Researcher: The target is a type II toxin-antitoxin system RelE/ParE family toxin from Marinimicrobium.

Target sequence: MSSKNVKAVRITPRAKNDLRDIWQYGAETWGEDQADTYFNTLFEAMEGLALEPGKGRTRPELLSQCSSYICGTHIIYYRERSNAVEILGVLHQRMDALSQLVKP

Starting minibinder: ERERRRENAELFAEIMANYFKRQVRRIRRRARNGEEGNPREALAELVRVARRYSRRFGLDRRVAREYVREMQ

Folding the sequences together gives this model.
Amino acid sequence: MSSKNVKAVRITPRAKNDLRDIWQYGAETWGEDQADTYFNTLFEAMEGLALEPGKGRTRPELLSQCSSYICGTHIIYYRERSNAVEILGVLHQRMDALSQLVKP
Amino acid sequence: ERERRRENAELFAEIMANYFKRQVRRIRRRARNGEEGNPREALAELVRVARRYSRRFGLDRRVAREYVREMQ
């Protein structure tokens, strides 16, 4: 049986850089084991958004169809598409999403 | 633009590959140290996760084969 009704996760270039930076900071601060544990939490969260895109908080003030989902000390910003959930960024909860995601 | 997208795809694939390589090393190290658990079951589960993530996140099949082979 295939998972035909499950959306893919598409990670934007910005979000890929965010993930790299998150891992690097975690590895330098707490070591690779803890950084990888946190990475797993982020990966599972993104997969969960593909399964349930509506469980985040809508954020229309940022971008059309944008939603956010809190994961650890970060917030995953994403947008639902017809065949994918698009991860727009993964920002620390203290960062300003408007300046980071809308004003490039 | 095409070069930027290719570089970005390679970056994430490398991030994922390194992540899974570290998990394999961790499982094997814990087994050598006599830690509780079944390392064969842990590796089998890791392979399932790696294949799932490859499909979900659109990773290159060559990268997926590499870390699946390392999990044998």

Modeller: All structures and binding effects here are computed, not measured.

Researcher: If we introduce R56K into the binder, should we expect an improvement?

Modeller: No, expect a steep decline. R56, on binder helix 2, forms a salt bridge with target E47 and hydrogen bonds with the backbone of target K7 and V9. Lysine keeps the charge but yields no reliable placement, suggesting that charge alone is insufficient.

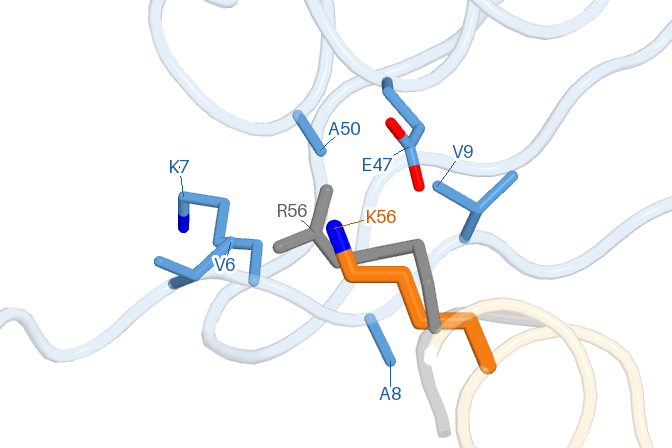
R56K near target K7, V9 and E47, with the old side chain gray, the new one orange and target residues blue. The close-ups each come from a single predicted structure, whose polar contacts are dashed; the description keeps to bonds found in a majority of the models.

Researcher: What's the binding verdict on Y53R?

Modeller: No real change is predicted. Y53, on helix 2, lies against target F43 and E47 and hydrogen-bonds to E44. Arginine still meets F43, hydrogen-bonds to N40 and pairs with E47, while binder R52 and R56 lose some contacts. These gains and losses may cancel.

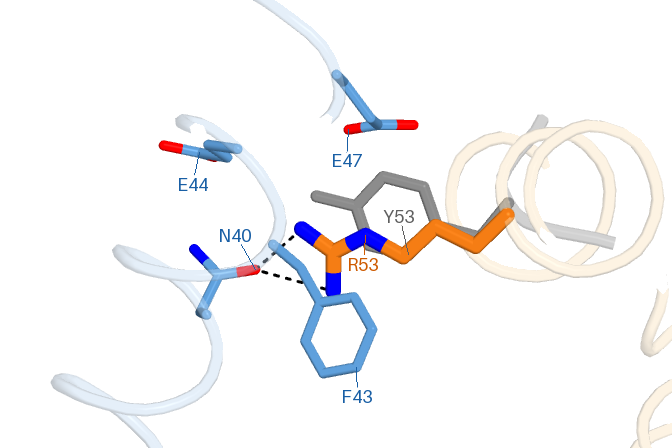
Y53R with target N40, F43, E44 and E47.

Researcher: How does R26K compare with the current lead?

Modeller: It is predicted to bind about as well. R26, on helix 1, forms salt bridges with target D33 and D36, whereas lysine only grazes D33. Those particular bridges seem dispensable.

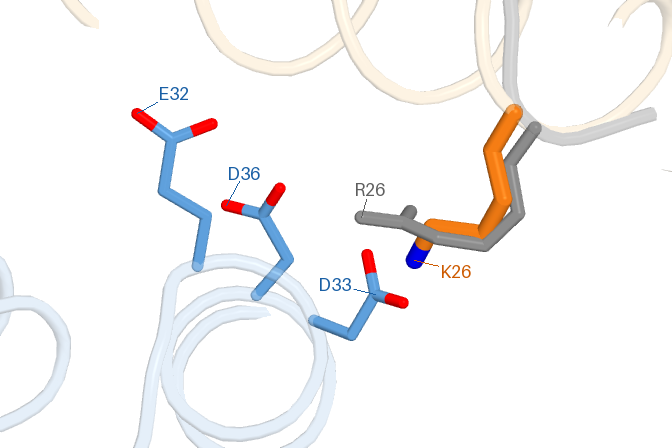
R26K with target E32, D33 and D36.

Researcher: Does R52N enhance binding?

Modeller: No, it greatly reduces predicted binding. R52, on helix 2, pairs with target E44 and E47. The short, neutral asparagine makes no lasting contact, and binder F12 and R56 lose contacts too, so this arginine may steady the wider interface.

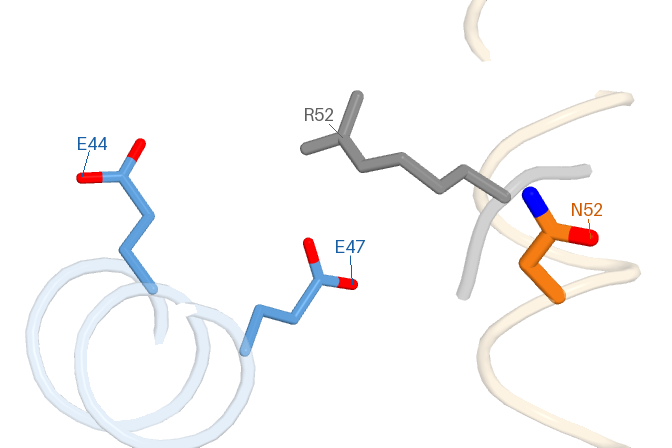
R52N with target E44 and E47.

Researcher: Should we expect Y19L to improve the binder?

Modeller: No, expect a large drop. Y19, on helix 1, rests against target D36, F39 and F43 and hydrogen-bonds to N40. With leucine the complex is uncertain, perhaps because a branched side chain cannot cover that surface as a flat ring does.

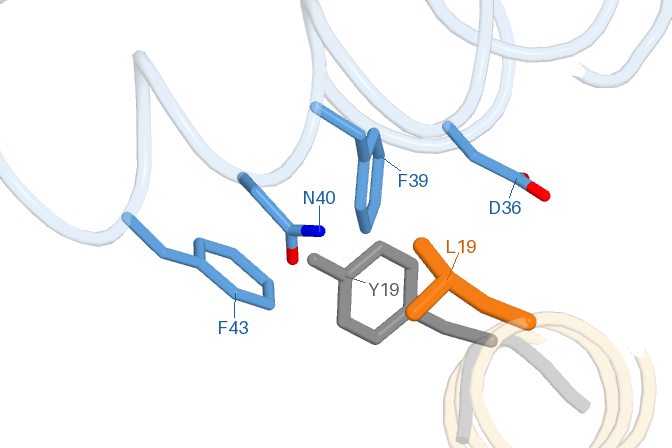
Y19L with target D36, F39, N40 and F43.

Researcher: What's the verdict on R22T?

Modeller: Unfavorable, with much weaker binding predicted. R22, on helix 1, lies along target W23 and E32 and forms a salt bridge with D36. Threonine has neither its reach nor its charge, and no dependable binding mode emerges.

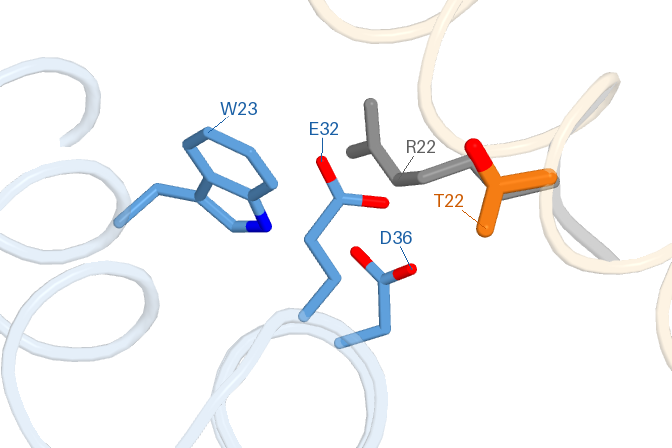
R22T laid onto the earlier design's pose, with target W23, E32 and D36.

Researcher: How does Y53D compare with the lead?

Modeller: It is expected to bind far more weakly, with no trustworthy placement. Aspartate gives up tyrosine's contact surface for target F43 and would probably repel E44 and E47.

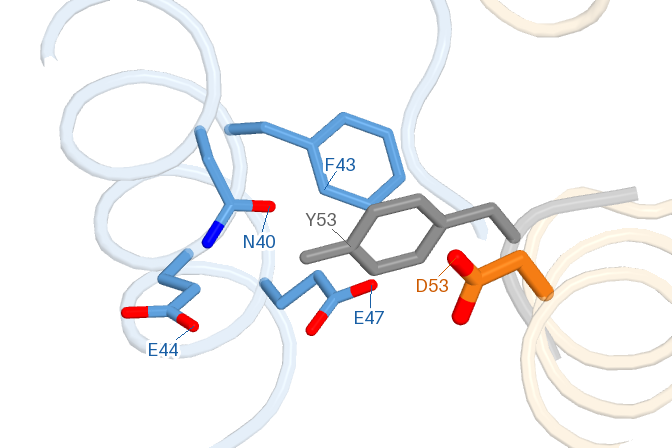
Y53D with target F43, E44 and E47.

Researcher: Does R26F enhance binding?

Modeller: No, predicted binding falls sharply and the docking becomes uncertain. A hydrophobic ring replaces the arginine beside target D33 and D36. Since lysine is tolerated, this acidic patch seems to want a positive, water-friendly neighbor even without firm salt bridges.

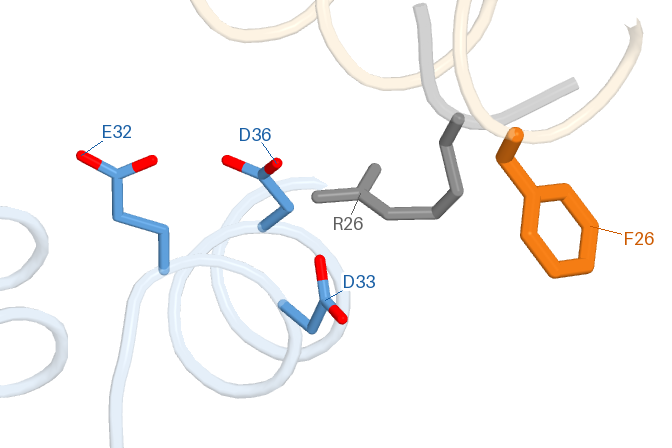
R26F with target E32, D33 and D36.

Researcher: Should we expect an improvement from Y19F?

Modeller: Yes, improvement is expected, and this mutant becomes the current lead. Removing the hydroxyl sacrifices the hydrogen bond to target N40, but the ring nestles against D36, F39, N40 and F43. Together with the leucine result, this suggests that the aromatic ring is what matters.

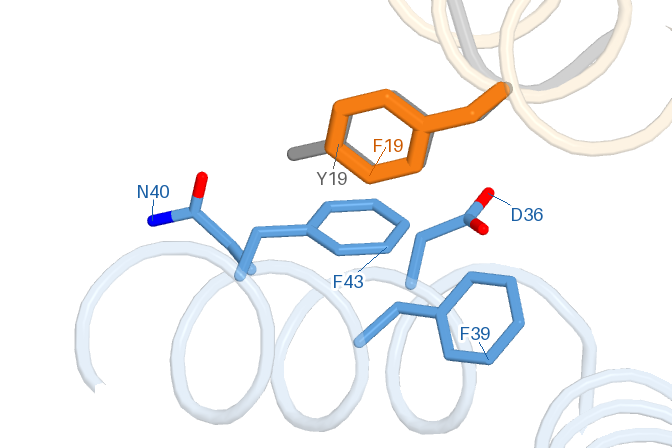
Y19F with target D36, F39, N40 and F43.

Researcher: With Y19F carried forward, what's the verdict on R22Q?

Modeller: Much weaker binding is predicted, without a credible arrangement of the complex. Glutamine is longer than threonine but also neutral. Arginine's combination of lying against target W23 and pairing with D36 appears hard to replace.

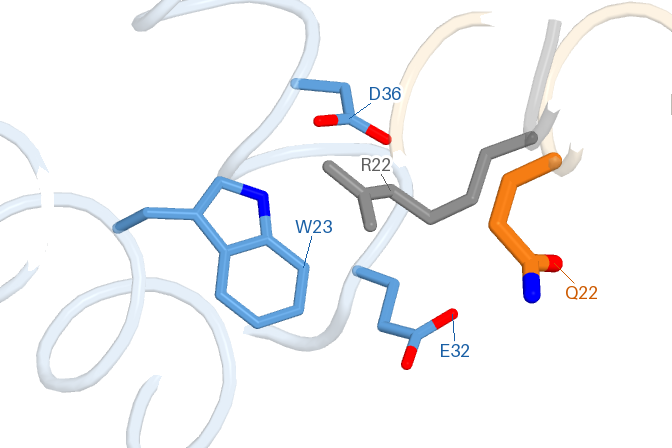
R22Q laid onto the earlier design's pose, with target W23, E32 and D36.

Researcher: How does S54A compare with the lead?

Modeller: Modelled binding is essentially the same. Neither serine nor alanine at this helix 2 position keeps in touch with the target. The lead retains serine.

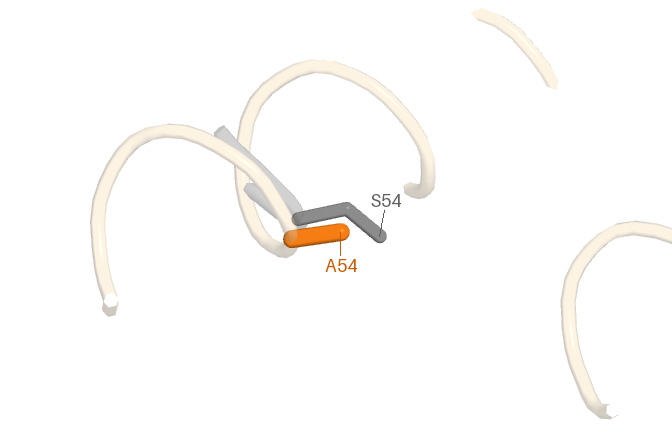
S54A, with no target residue close enough to be drawn.

Researcher: Does N8Y enhance binding?

Modeller: No, it reduces predicted binding. N8, early in helix 1, touches target P13. Tyrosine spreads across R10, I11, T12 and P13 and hydrogen-bonds to E86. That broader footprint doesn't explain the decline, and it shows that added contact need not help.

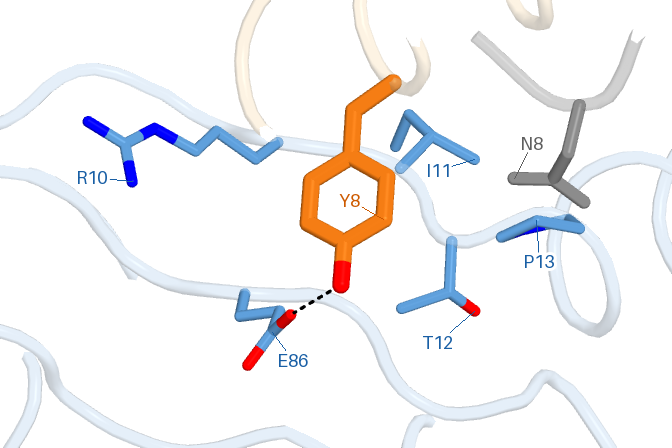
N8Y with the old binder laid onto the new pose, beside target R10, I11, T12, P13 and E86.

Researcher: Should we expect Y53H to improve things?

Modeller: No, expect a large decline. Histidine keeps tyrosine's contact with target F43 but loses E47, and binder F19 comes away from target F39 and F43. Tyrosine and arginine both reach farther than histidine or aspartate, so length may matter here.

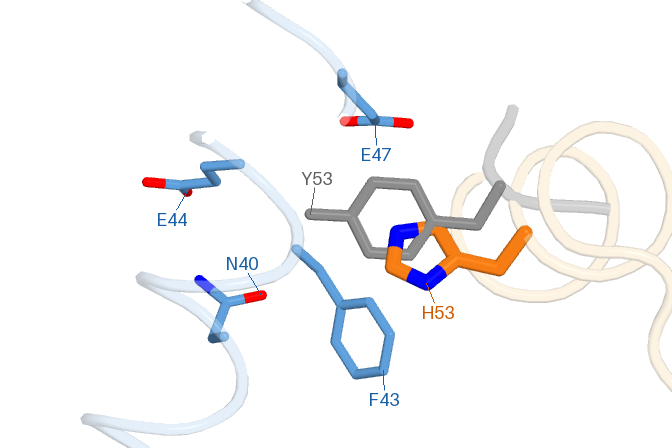
Y53H with target F43, E44 and E47.

Researcher: What's the verdict on R56N?

Modeller: Unfavorable, with weaker binding predicted. Asparagine preserves the backbone-to-backbone hydrogen bond with target V9, but trades the E47 salt bridge for a hydrogen bond and loses arginine's contacts with V6 and K7. Why the drop is milder than with lysine is unclear from the contacts.

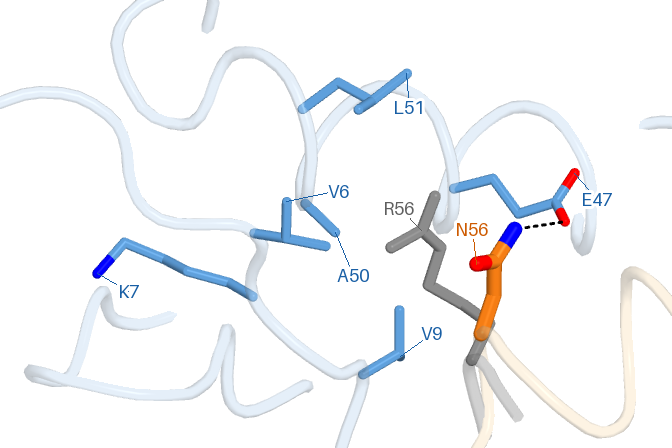
R56N with target V6, K7, V9 and E47.

Researcher: How does L11E compare with the lead?

Modeller: It is predicted to bind more tightly and becomes the current lead. L11, on helix 1, touches target K16 and N17. Glutamate forms a salt bridge with K16, and binder N8 gains hydrogen bonds to K16 and the target's I11 backbone, though binder F12 loses touch with K16. Matching the lysine's charge probably helps organize this edge of the interface.

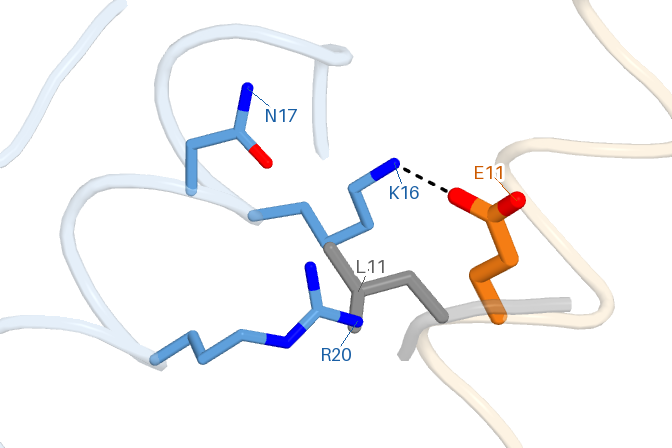
L11E with target K16, N17 and R20.

Researcher: On top of Y19F/L11E, does R52N enhance binding?

Modeller: No, predicted binding again drops greatly. The salt bridge to target E47 disappears, and asparagine finds no steady partner. Binder N8 also loses its hydrogen bond to the target's I11 backbone. The earlier replacements don't appear to make R52 dispensable.

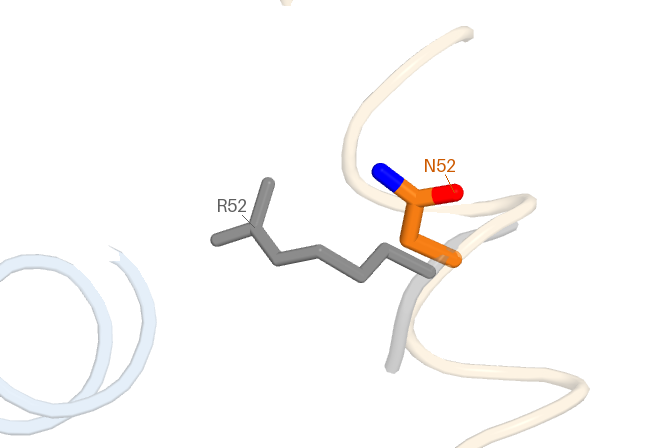
R52N with the old binder laid onto the new pose and no target residue close enough to be drawn.

Researcher: Which design comes out best overall?

Modeller: Y19F/L11E, which is predicted to bind far better than the starting design.

Final sequence: ERERRRENAEEFAEIMANFFKRQVRRIRRRARNGEEGNPREALAELVRVARRYSRRFGLDRRVAREYVREMQ

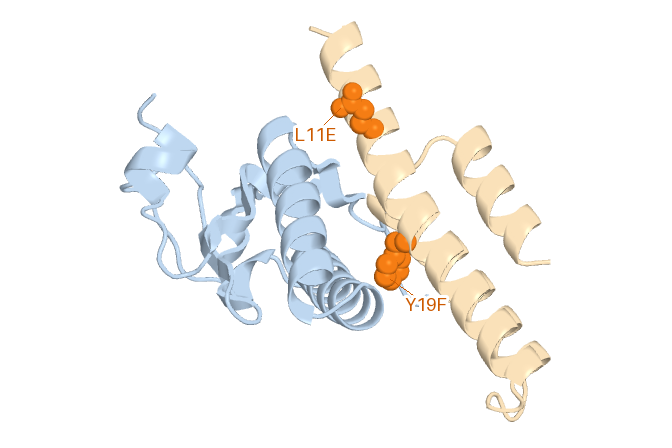
The whole final complex, with the target pale blue, the binder pale orange and the side chains changed by Y19F/L11E as orange spheres.

Researcher: What does this target want from a binder?

Modeller: The predictions favor a hydrophobic center bordered by complementary charges. Binder F19 covers target F39 and F43, where phenylalanine does better than tyrosine and much better than leucine. Binder F12, I15, M16 and F57 complete that center, though their importance is untested.

Around it, they favor arginine at binder position 22 for target W23 and D36, and at 52 and 56 for target E47, with R56 also holding the backbone near target K7. Binder position 26 accepts arginine or lysine, and 53 accepts tyrosine or arginine. At the other edge, glutamate at binder position 11 suits target K16, and asparagine is preferred to tyrosine at 8.

The replacements to avoid, according to the predictions, are shorter neutral residues at 22, 52 or 56, lysine at 56, phenylalanine at 26, and aspartate or histidine at 53.